The target was a TOBE domain-containing protein from unclassified Sulfurimonas.

Target sequence: MKISARNQIEAGVLSVNKGAVNAKIALRAPKGTTLSAIITIESVESLDLAVGDVVRAFFKASHVLIATGGMPKISARNKLAGRVEKVIQGAVNTELIIQLESGDLLTSIITNESMAELGIGLGSDVIAIVKASDVMIAK

Starting minibinder sequence: SEPFWYEIYLVDDDGDVELEFEGRITREQLEARQRELDAKGLKYVVFEFPDEDSTKFVFYVGN

In silico complex, binder last:
């Protein structure tokens, strides 16, 4: 299966917490980063999702926001401290490879304007921000 | 017994997880930790790995 999302992570399911409409899924990335996903109860049932399953979590690089200057007070559930390991600058956008504290890697794509405004480059300490509803799960 | 890399996650009523312990310990040491968590009535999951960098694991649910 090929999917255009730049972030595709094999993960273990730590918990499945069903609410009225949605379920919150806690995941462990290969080097120990924990991630949250929010998916429908229908998806949990169709995937037969259970604690201990190995799944693929995926999300778009454009949905990975970058913050500097410490941990922001923001409603997104995934706020992951890391460091810029690689910078791939394009004409309009820049691709960032972020090494998280665990050693897990994430890809973010931000505009060159945002790159300049944040003042970030190779080696910068950043917070990668991903909404749990933007994390998709496949078995 | 042979030590493995273990991770213990506490699971709260909202399904949020918190890493309680990680490290290379023996099964006996793991069981002692489980007894403490069980005595406190805490909900948790345990993952056993061949080593710290492995993506393969065996899991079991406590409490």
């Amino acid at each position: 299966m090929k999917i255009s999302a730049r972030n595709q992570i094999e993960a273990g399911v730590l918990s499945v917490n069903k609410g009225a409409v949605n379920a919150k899924i806690a995941l462990r990335a290969p080097k120990g980063t924990t991630l949250s996903a929010i998916i429908t109860i229908e998806s949990v049932e169709s995937l037969d999702l259970a604690v201990g399953d190995v799944v693929r979590a995926f999300f778009k690089a454009s949905h990975v926001l970058i913050a500097t200057g410490g941990m922001p007070k923001i409603s997104a559930r995934n706020k992951l401290a890391g460091r810029v390991e690689k910078v791939i600058q394009g004409a309009v956008n820049t691709e960032l490879i972020i090494q998280l504290e665990s050693g897990d890697l994430l890809t973010s794509i931000i505009t060159n304007e945002s790159m300049a405004e944040l003042g970030i480059g190779l080696g910068s300490d950043v917070i990668a921000i991903v909404k749990a509803s933007d994390v998709m799960i496949a078995k | 017994s042979e030590p493995f890399w273990y991770e213990i996650y506490l699971v709260d009523d909202d399904g949020d997880v918190e890493l309680e312990f990680e490290g290379r310990i023996t099964r006996e040491q793991l069981e002692a930790r489980q007894r403490e968590l069980d005595a406190k009535g805490l909900k948790y999951v345990v993952f056993e790995f061949p080593d710290e960098d492995s993506t393969k694991f065996v899991f079991y649910v406590g409490n």

All structures and binding effects described here were predicted by computation rather than measured.

Round 1 made the swap V61A in strand 4 of the starting binder, which had no reliable placement on the target. The variant was predicted to bind more tightly and became the baseline. A61 made no lasting contact with the target, so the contacts did not explain the gain.

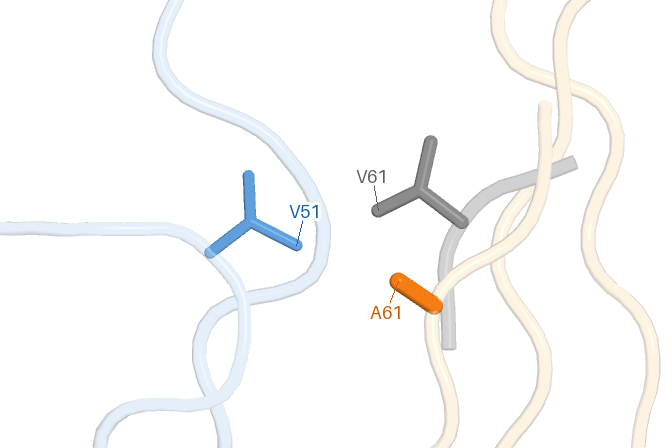
V61A near target V51, with the old side chain in gray, the new one in orange and target residues in blue. Throughout, dashed lines are the polar contacts of just the one model drawn; the text counts only contacts that most of the models share.

Round 2 tried F57M in a binder loop, where the phenylalanine lay against target G12 and V54. Predicted binding appeared unaffected, and the baseline stayed. M57 kept G12 but exchanged V54 for target R28, suggesting that a flexible nonpolar chain could stand in for the ring.

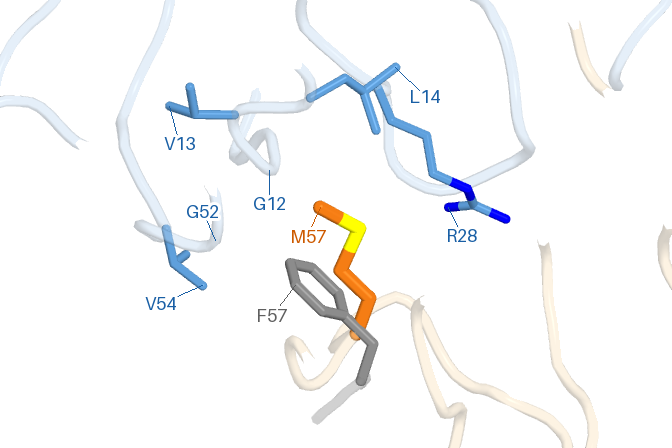
F57M among target G12, R28 and V54.

Round 3 made E7D in strand 1, where the binder's glutamate formed a salt bridge with target R28. Versus the baseline, the variant was predicted to be the weaker binder. D7 kept the bridge, and binder Y9 gained packing against R28. Aspartate is one methylene shorter, so it may have met the arginine with poorer geometry.

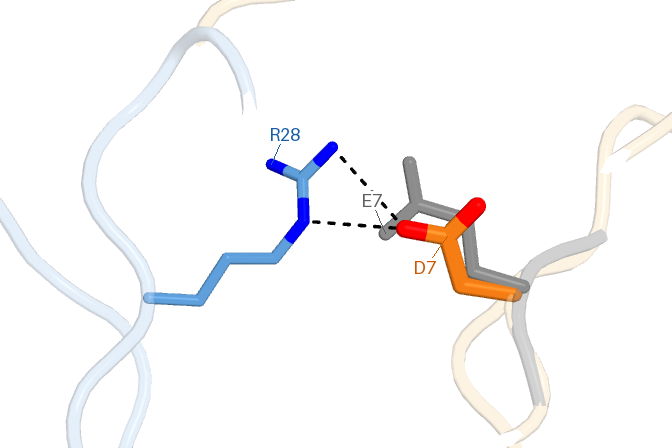
E7D beside target R28.

Round 4 tested V17L in strand 2, where the valine nestled against target L14, A26 and T34. Introducing it sharply lowered the predicted affinity. The binder could no longer be placed with confidence, possibly because leucine reached too far for a snug spot on the target's strands.

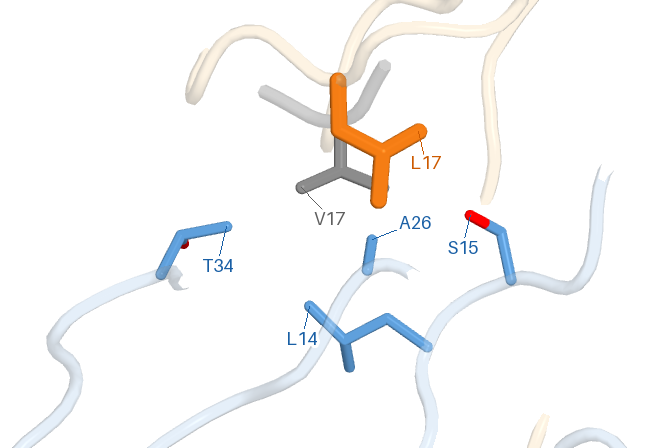
V17L facing target L14, A26 and T34.

Round 5 combined V17P and F57M, replacing the valine on target L14, A26 and T34 and the ring on target G12 and V54. Grafting the pair onto the baseline left its modelled grip about the same, and neither swap was kept. P17 touched L14 and A26, while M57 touched G12 and target R28. Since F57M alone had been neutral, compact proline seemed to be tolerated where leucine was not.

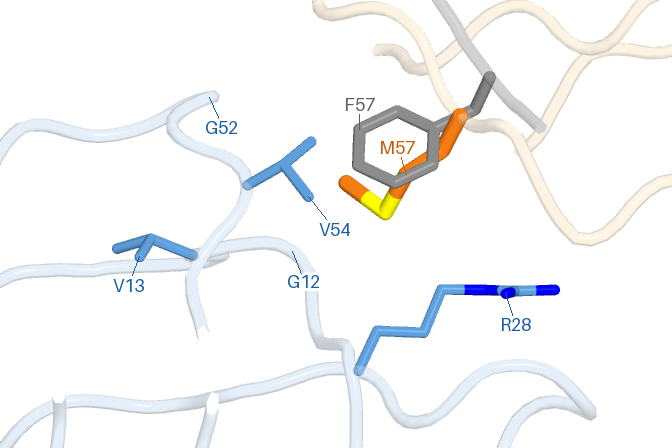
The F57M swap of the pair, with target G12, R28 and V54.

Round 6 brought together E7D, Y9F and D14N. Binder E7 had paired with target R28, Y9 had touched target L14 and hydrogen-bonded to R28, and D14 had made backbone hydrogen bonds to target N17 and K24. The variant was a far weaker binder by prediction, with no dependable docked position. Shortening the acid while removing the tyrosine hydroxyl may have undermined two links to R28 at once, though no single swap could be blamed.

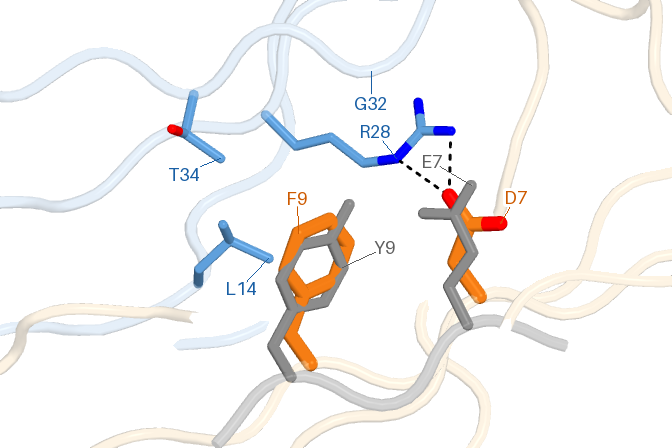
Y9F and E7D near target L14, R28 and T34.

Round 7 paired Y9M with S54D. The tyrosine had engaged target L14 and R28, whereas the loop serine only grazed target P30. The complex was computed to hold far less tightly than the baseline, and its arrangement became uncertain. Methionine offers neither a flat ring nor a hydroxyl, a plausible cause, but the new charge at binder position 54 could also have contributed.

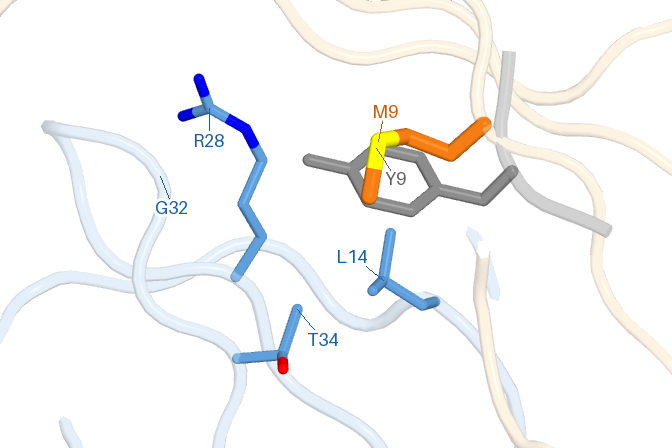
Y9M near target L14, R28 and T34.

Round 8 made E7K, reversing the charge of the binder residue that paired with target R28. With lysine present, predicted binding appeared greatly diminished, and no trustworthy complex emerged. An attraction to the arginine had probably become a repulsion between two positive side chains.

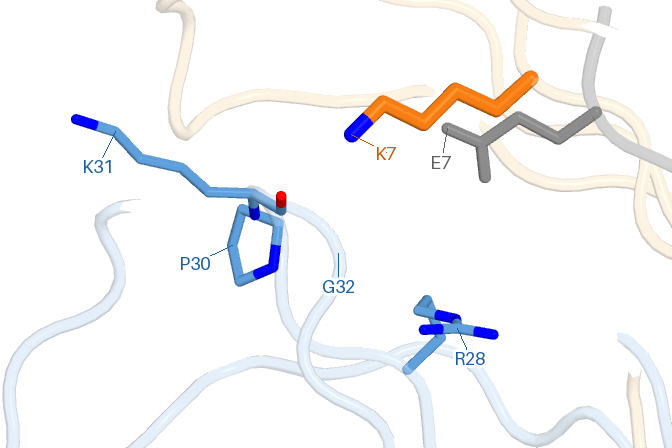
E7K with target R28, P30, K31 and G32.

Round 9 tried V17I at the valine resting on target L14, A26 and T34. Against the baseline, the variant was expected to be the weaker binder. I17 kept all three partners, and binder F57 gained a contact with target A11. As with leucine, the likely trouble was size: even one extra carbon may have crowded this spot.

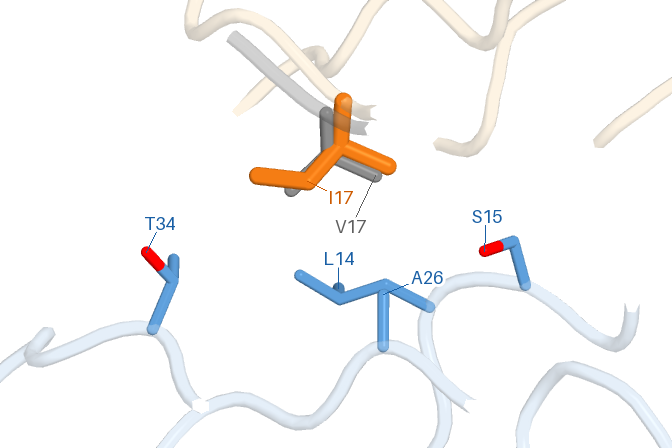
V17I facing target L14, A26 and T34.

Round 10 made F57N, replacing the ring that covered target G12 and V54. The swap lowered computed affinity steeply and left the binder without a convincing placement. Glycine and valine offer no side-chain hydrogen bonds, so a small polar amide probably suited this patch less than phenylalanine or methionine did.

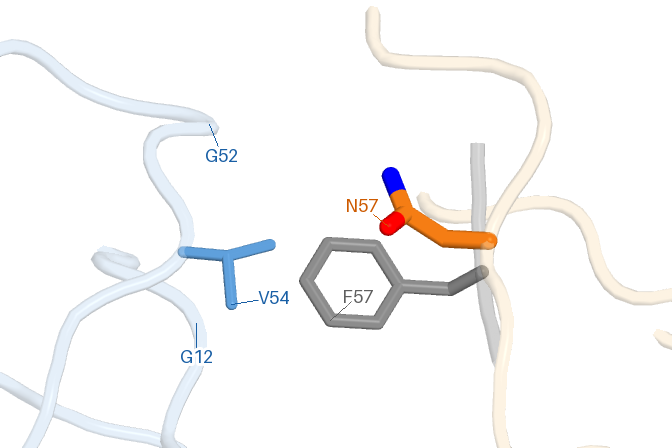
F57N laid onto the earlier design's pose, with target G12, G52 and V54.

Round 11 combined Y9W, D14N and V17P. Binder Y9 had engaged target L14 and R28, D14 had made backbone hydrogen bonds to target N17 and K24, and V17 had rested on target L14, A26 and T34. Together the swaps improved the modelled grip, and all three entered the baseline.

W9 gave up the hydrogen bond to R28 but lay across L14, R28 and T34. N14 and P17 kept their predecessors' contacts, and binder F47 gained target G12. The broad indole may have helped by covering more surface, as aromatic rings often do against arginine, but no variant isolated its effect.

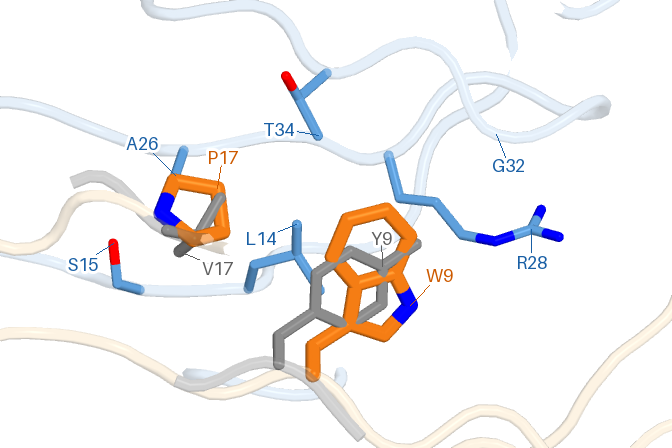
V17P and Y9W with target L14, A26, R28 and T34.

Round 12 tested F59T in strand 4, where the phenylalanine sat on target G52. The variant was predicted to be a weaker binder than the new baseline. T59 still touched G52 and added a hydrogen bond to its backbone, while binder V11 reached target S15. These additions apparently did not make up for a flat ring covering the backbone that glycine leaves exposed.

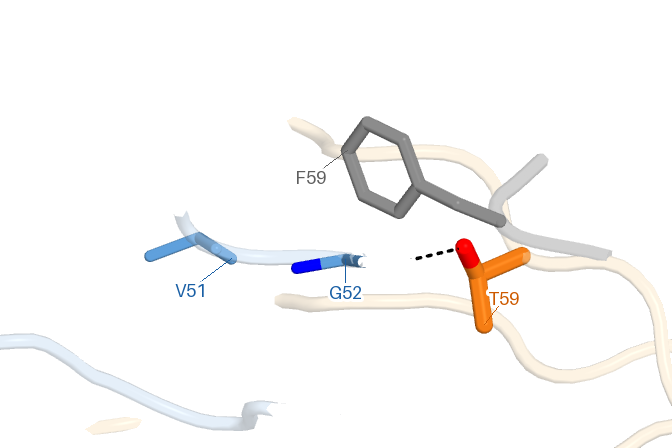
F59T beside target V51 and G52.

Round 13 joined N14Y with G15R. Both binder residues had made backbone hydrogen bonds, N14 to target N17 and K24, and G15 to target S15. The complex was predicted to bind far less tightly and had no well-defined arrangement. Bulky side chains may have disturbed the backbone at the start of strand 2, especially with glycine's flexibility gone, though the two effects could not be separated.

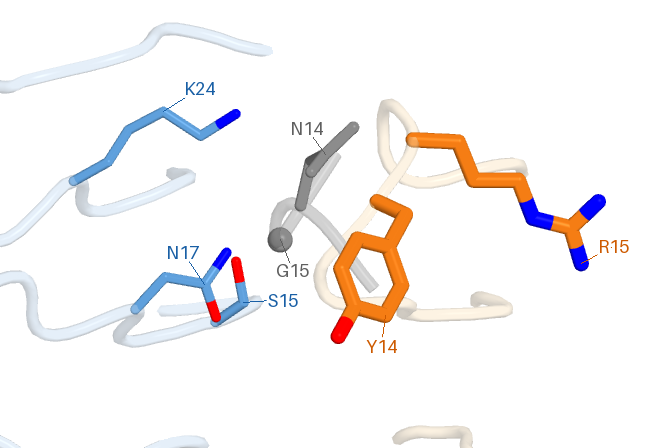
N14Y and G15R with target S15, N17 and K24.

Round 14 made F47L in strand 3, where the ring pressed against target G12, L14 and G52. With leucine there, predicted binding appeared enhanced, and the swap joined the baseline. L47 only brushed target L14 and R28, while binder T55 gained target K31 and binder V45 lost target V51. The smaller residue perhaps let the binder settle differently, but the contacts gave no clear explanation.

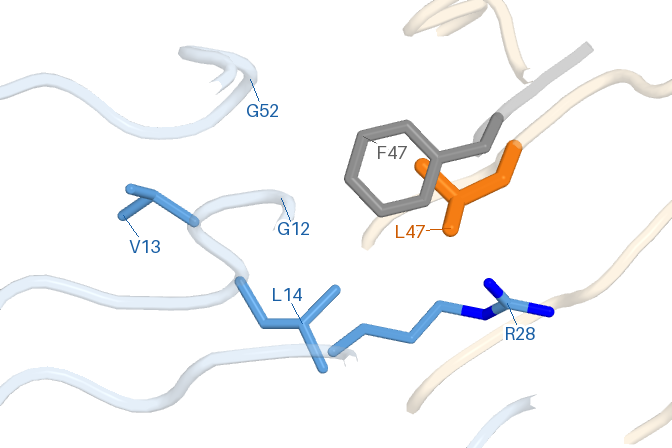
F47L among target G12, L14, R28 and G52.

Round 15 combined L47Q, F49L and F57Q. Binder L47 had skimmed target L14 and R28, F49 had leaned on R28, and F57 had covered target G12 and V54. Versus the baseline, the variant was computed to be much the weaker binder, and it could not be docked reliably. Removing two rings and adding two amides probably stripped away too much nonpolar surface, with each swap's share unknown.

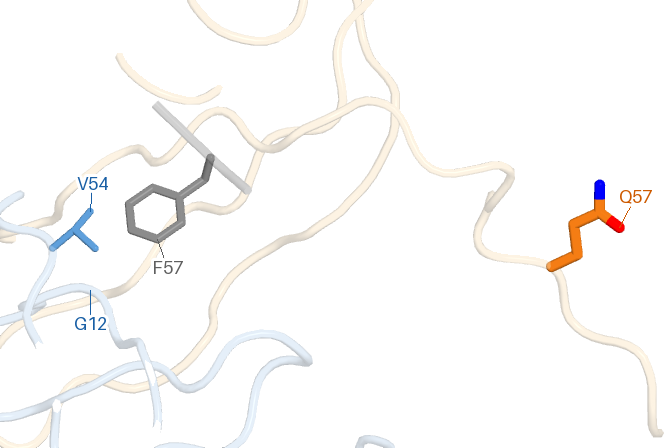
F57Q laid onto the earlier design's pose, with target G12 and V54.

Round 16 introduced E7A, P50D and A61L. Of the old residues, only E7 had a steady partner, target R28. The set greatly lowered the predicted affinity. None of the new residues held a stable contact, while binder L47 settled against R28 and binder V45 lost target L14. The missing salt bridge was the natural suspect, given the earlier swaps at position 7, but the other two could not be cleared.

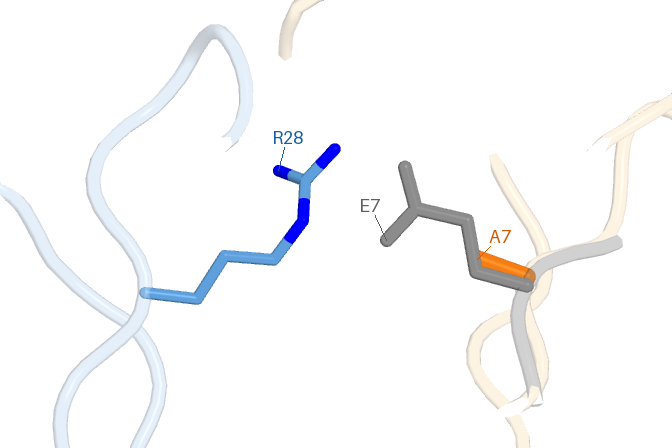
E7A beside target R28.

Round 17 returned to E7D, shortening the partner of target R28 in a binder that now carried W9 and L47. Grafting it onto this baseline loosened the modelled grip. D7 again kept the salt bridge, while binder F57 gained target A11 and binder F59 lost target V51. The repeat suggested that reach mattered as well as charge.

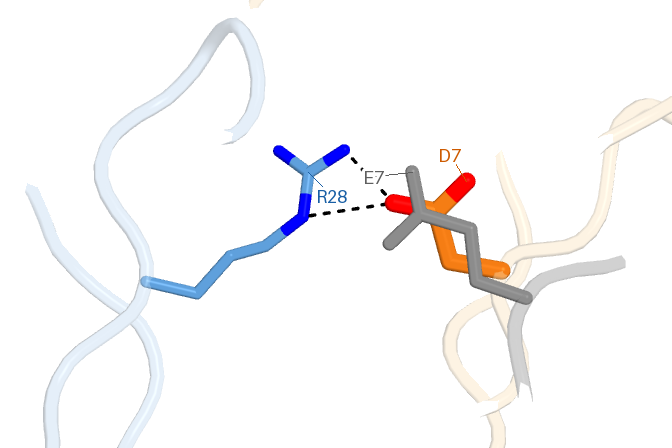
E7D beside target R28.

Round 18 revisited F57M at the ring lying on target G12 and V54. This variant was predicted to be a weaker binder than the baseline and was set aside. M57 made only glancing contact with G12 and target R28. The same swap had been neutral in round 2, so the intervening changes may have altered how the loop met the target.

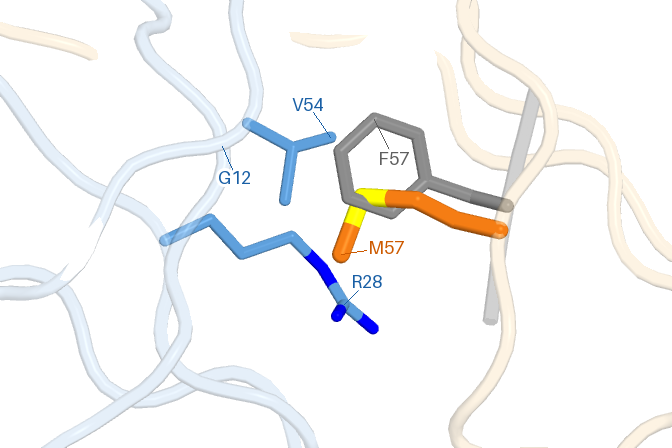
F57M with target G12, R28 and V54.

Round 19 paired P50E with F57M. The loop proline had no persistent target contact, while the phenylalanine covered target G12 and V54. The complex was predicted to bind more tightly than the baseline, and both swaps were kept. M57 rested on G12, and E50 found no steady partner. Comparison with round 18 pointed to P50E as the helpful swap, at least alongside M57. The contacts did not show why, though releasing proline's backbone constraint may have let the loop adjust.

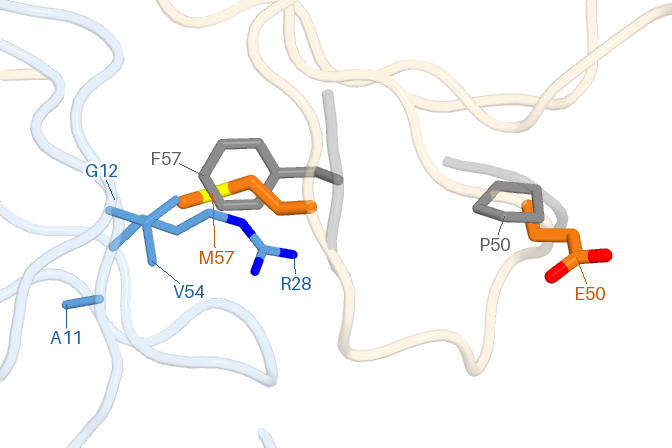
F57M and P50E with target A11, G12, R28 and V54.

That variant was the best design overall. It carried Y9W, D14N, V17P, F47L, P50E, F57M and A61 from the V61A swap, had a confidently modelled interface, and was predicted to bind far better than the start.

Final sequence: SEPFWYEIWLVDDNGDPELEFEGRITREQLEARQRELDAKGLKYVVLEFEDEDSTKMVFYAGN

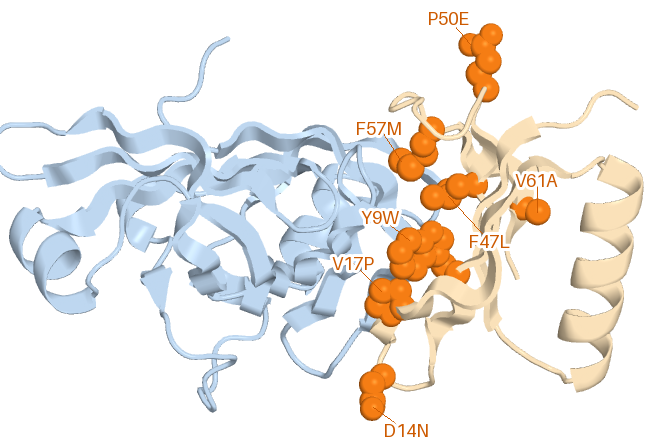
The whole final complex, with the target in pale blue, the binder in pale orange and side chains that differ from the start as orange spheres.

The predictions favored a binder that surrounded target R28, with glutamate at position 7 for the salt bridge and W9, L47 and F49 packed against the arginine. Binder W9, P17 and V45 covered target L14, with compact proline or valine preferred at position 17, facing target A26 and T34. Binder N14 and G15 supplied backbone hydrogen bonds to target N17, K24 and S15, and binder D16 formed a salt bridge with K24. Elsewhere, binder T55 met target P30 and K31, and the models favored phenylalanine at 59 over target G52 and a nonpolar residue at 57 over target G12, where methionine did best in company with E50.

The predictions disfavored shortening or reversing the acid at binder position 7, enlarging position 17, and placing small polar residues at 57 or 59. Combinations that removed the acid at 7, removed the ring at 9, or added bulk at 14 and 15 also fared poorly in the models.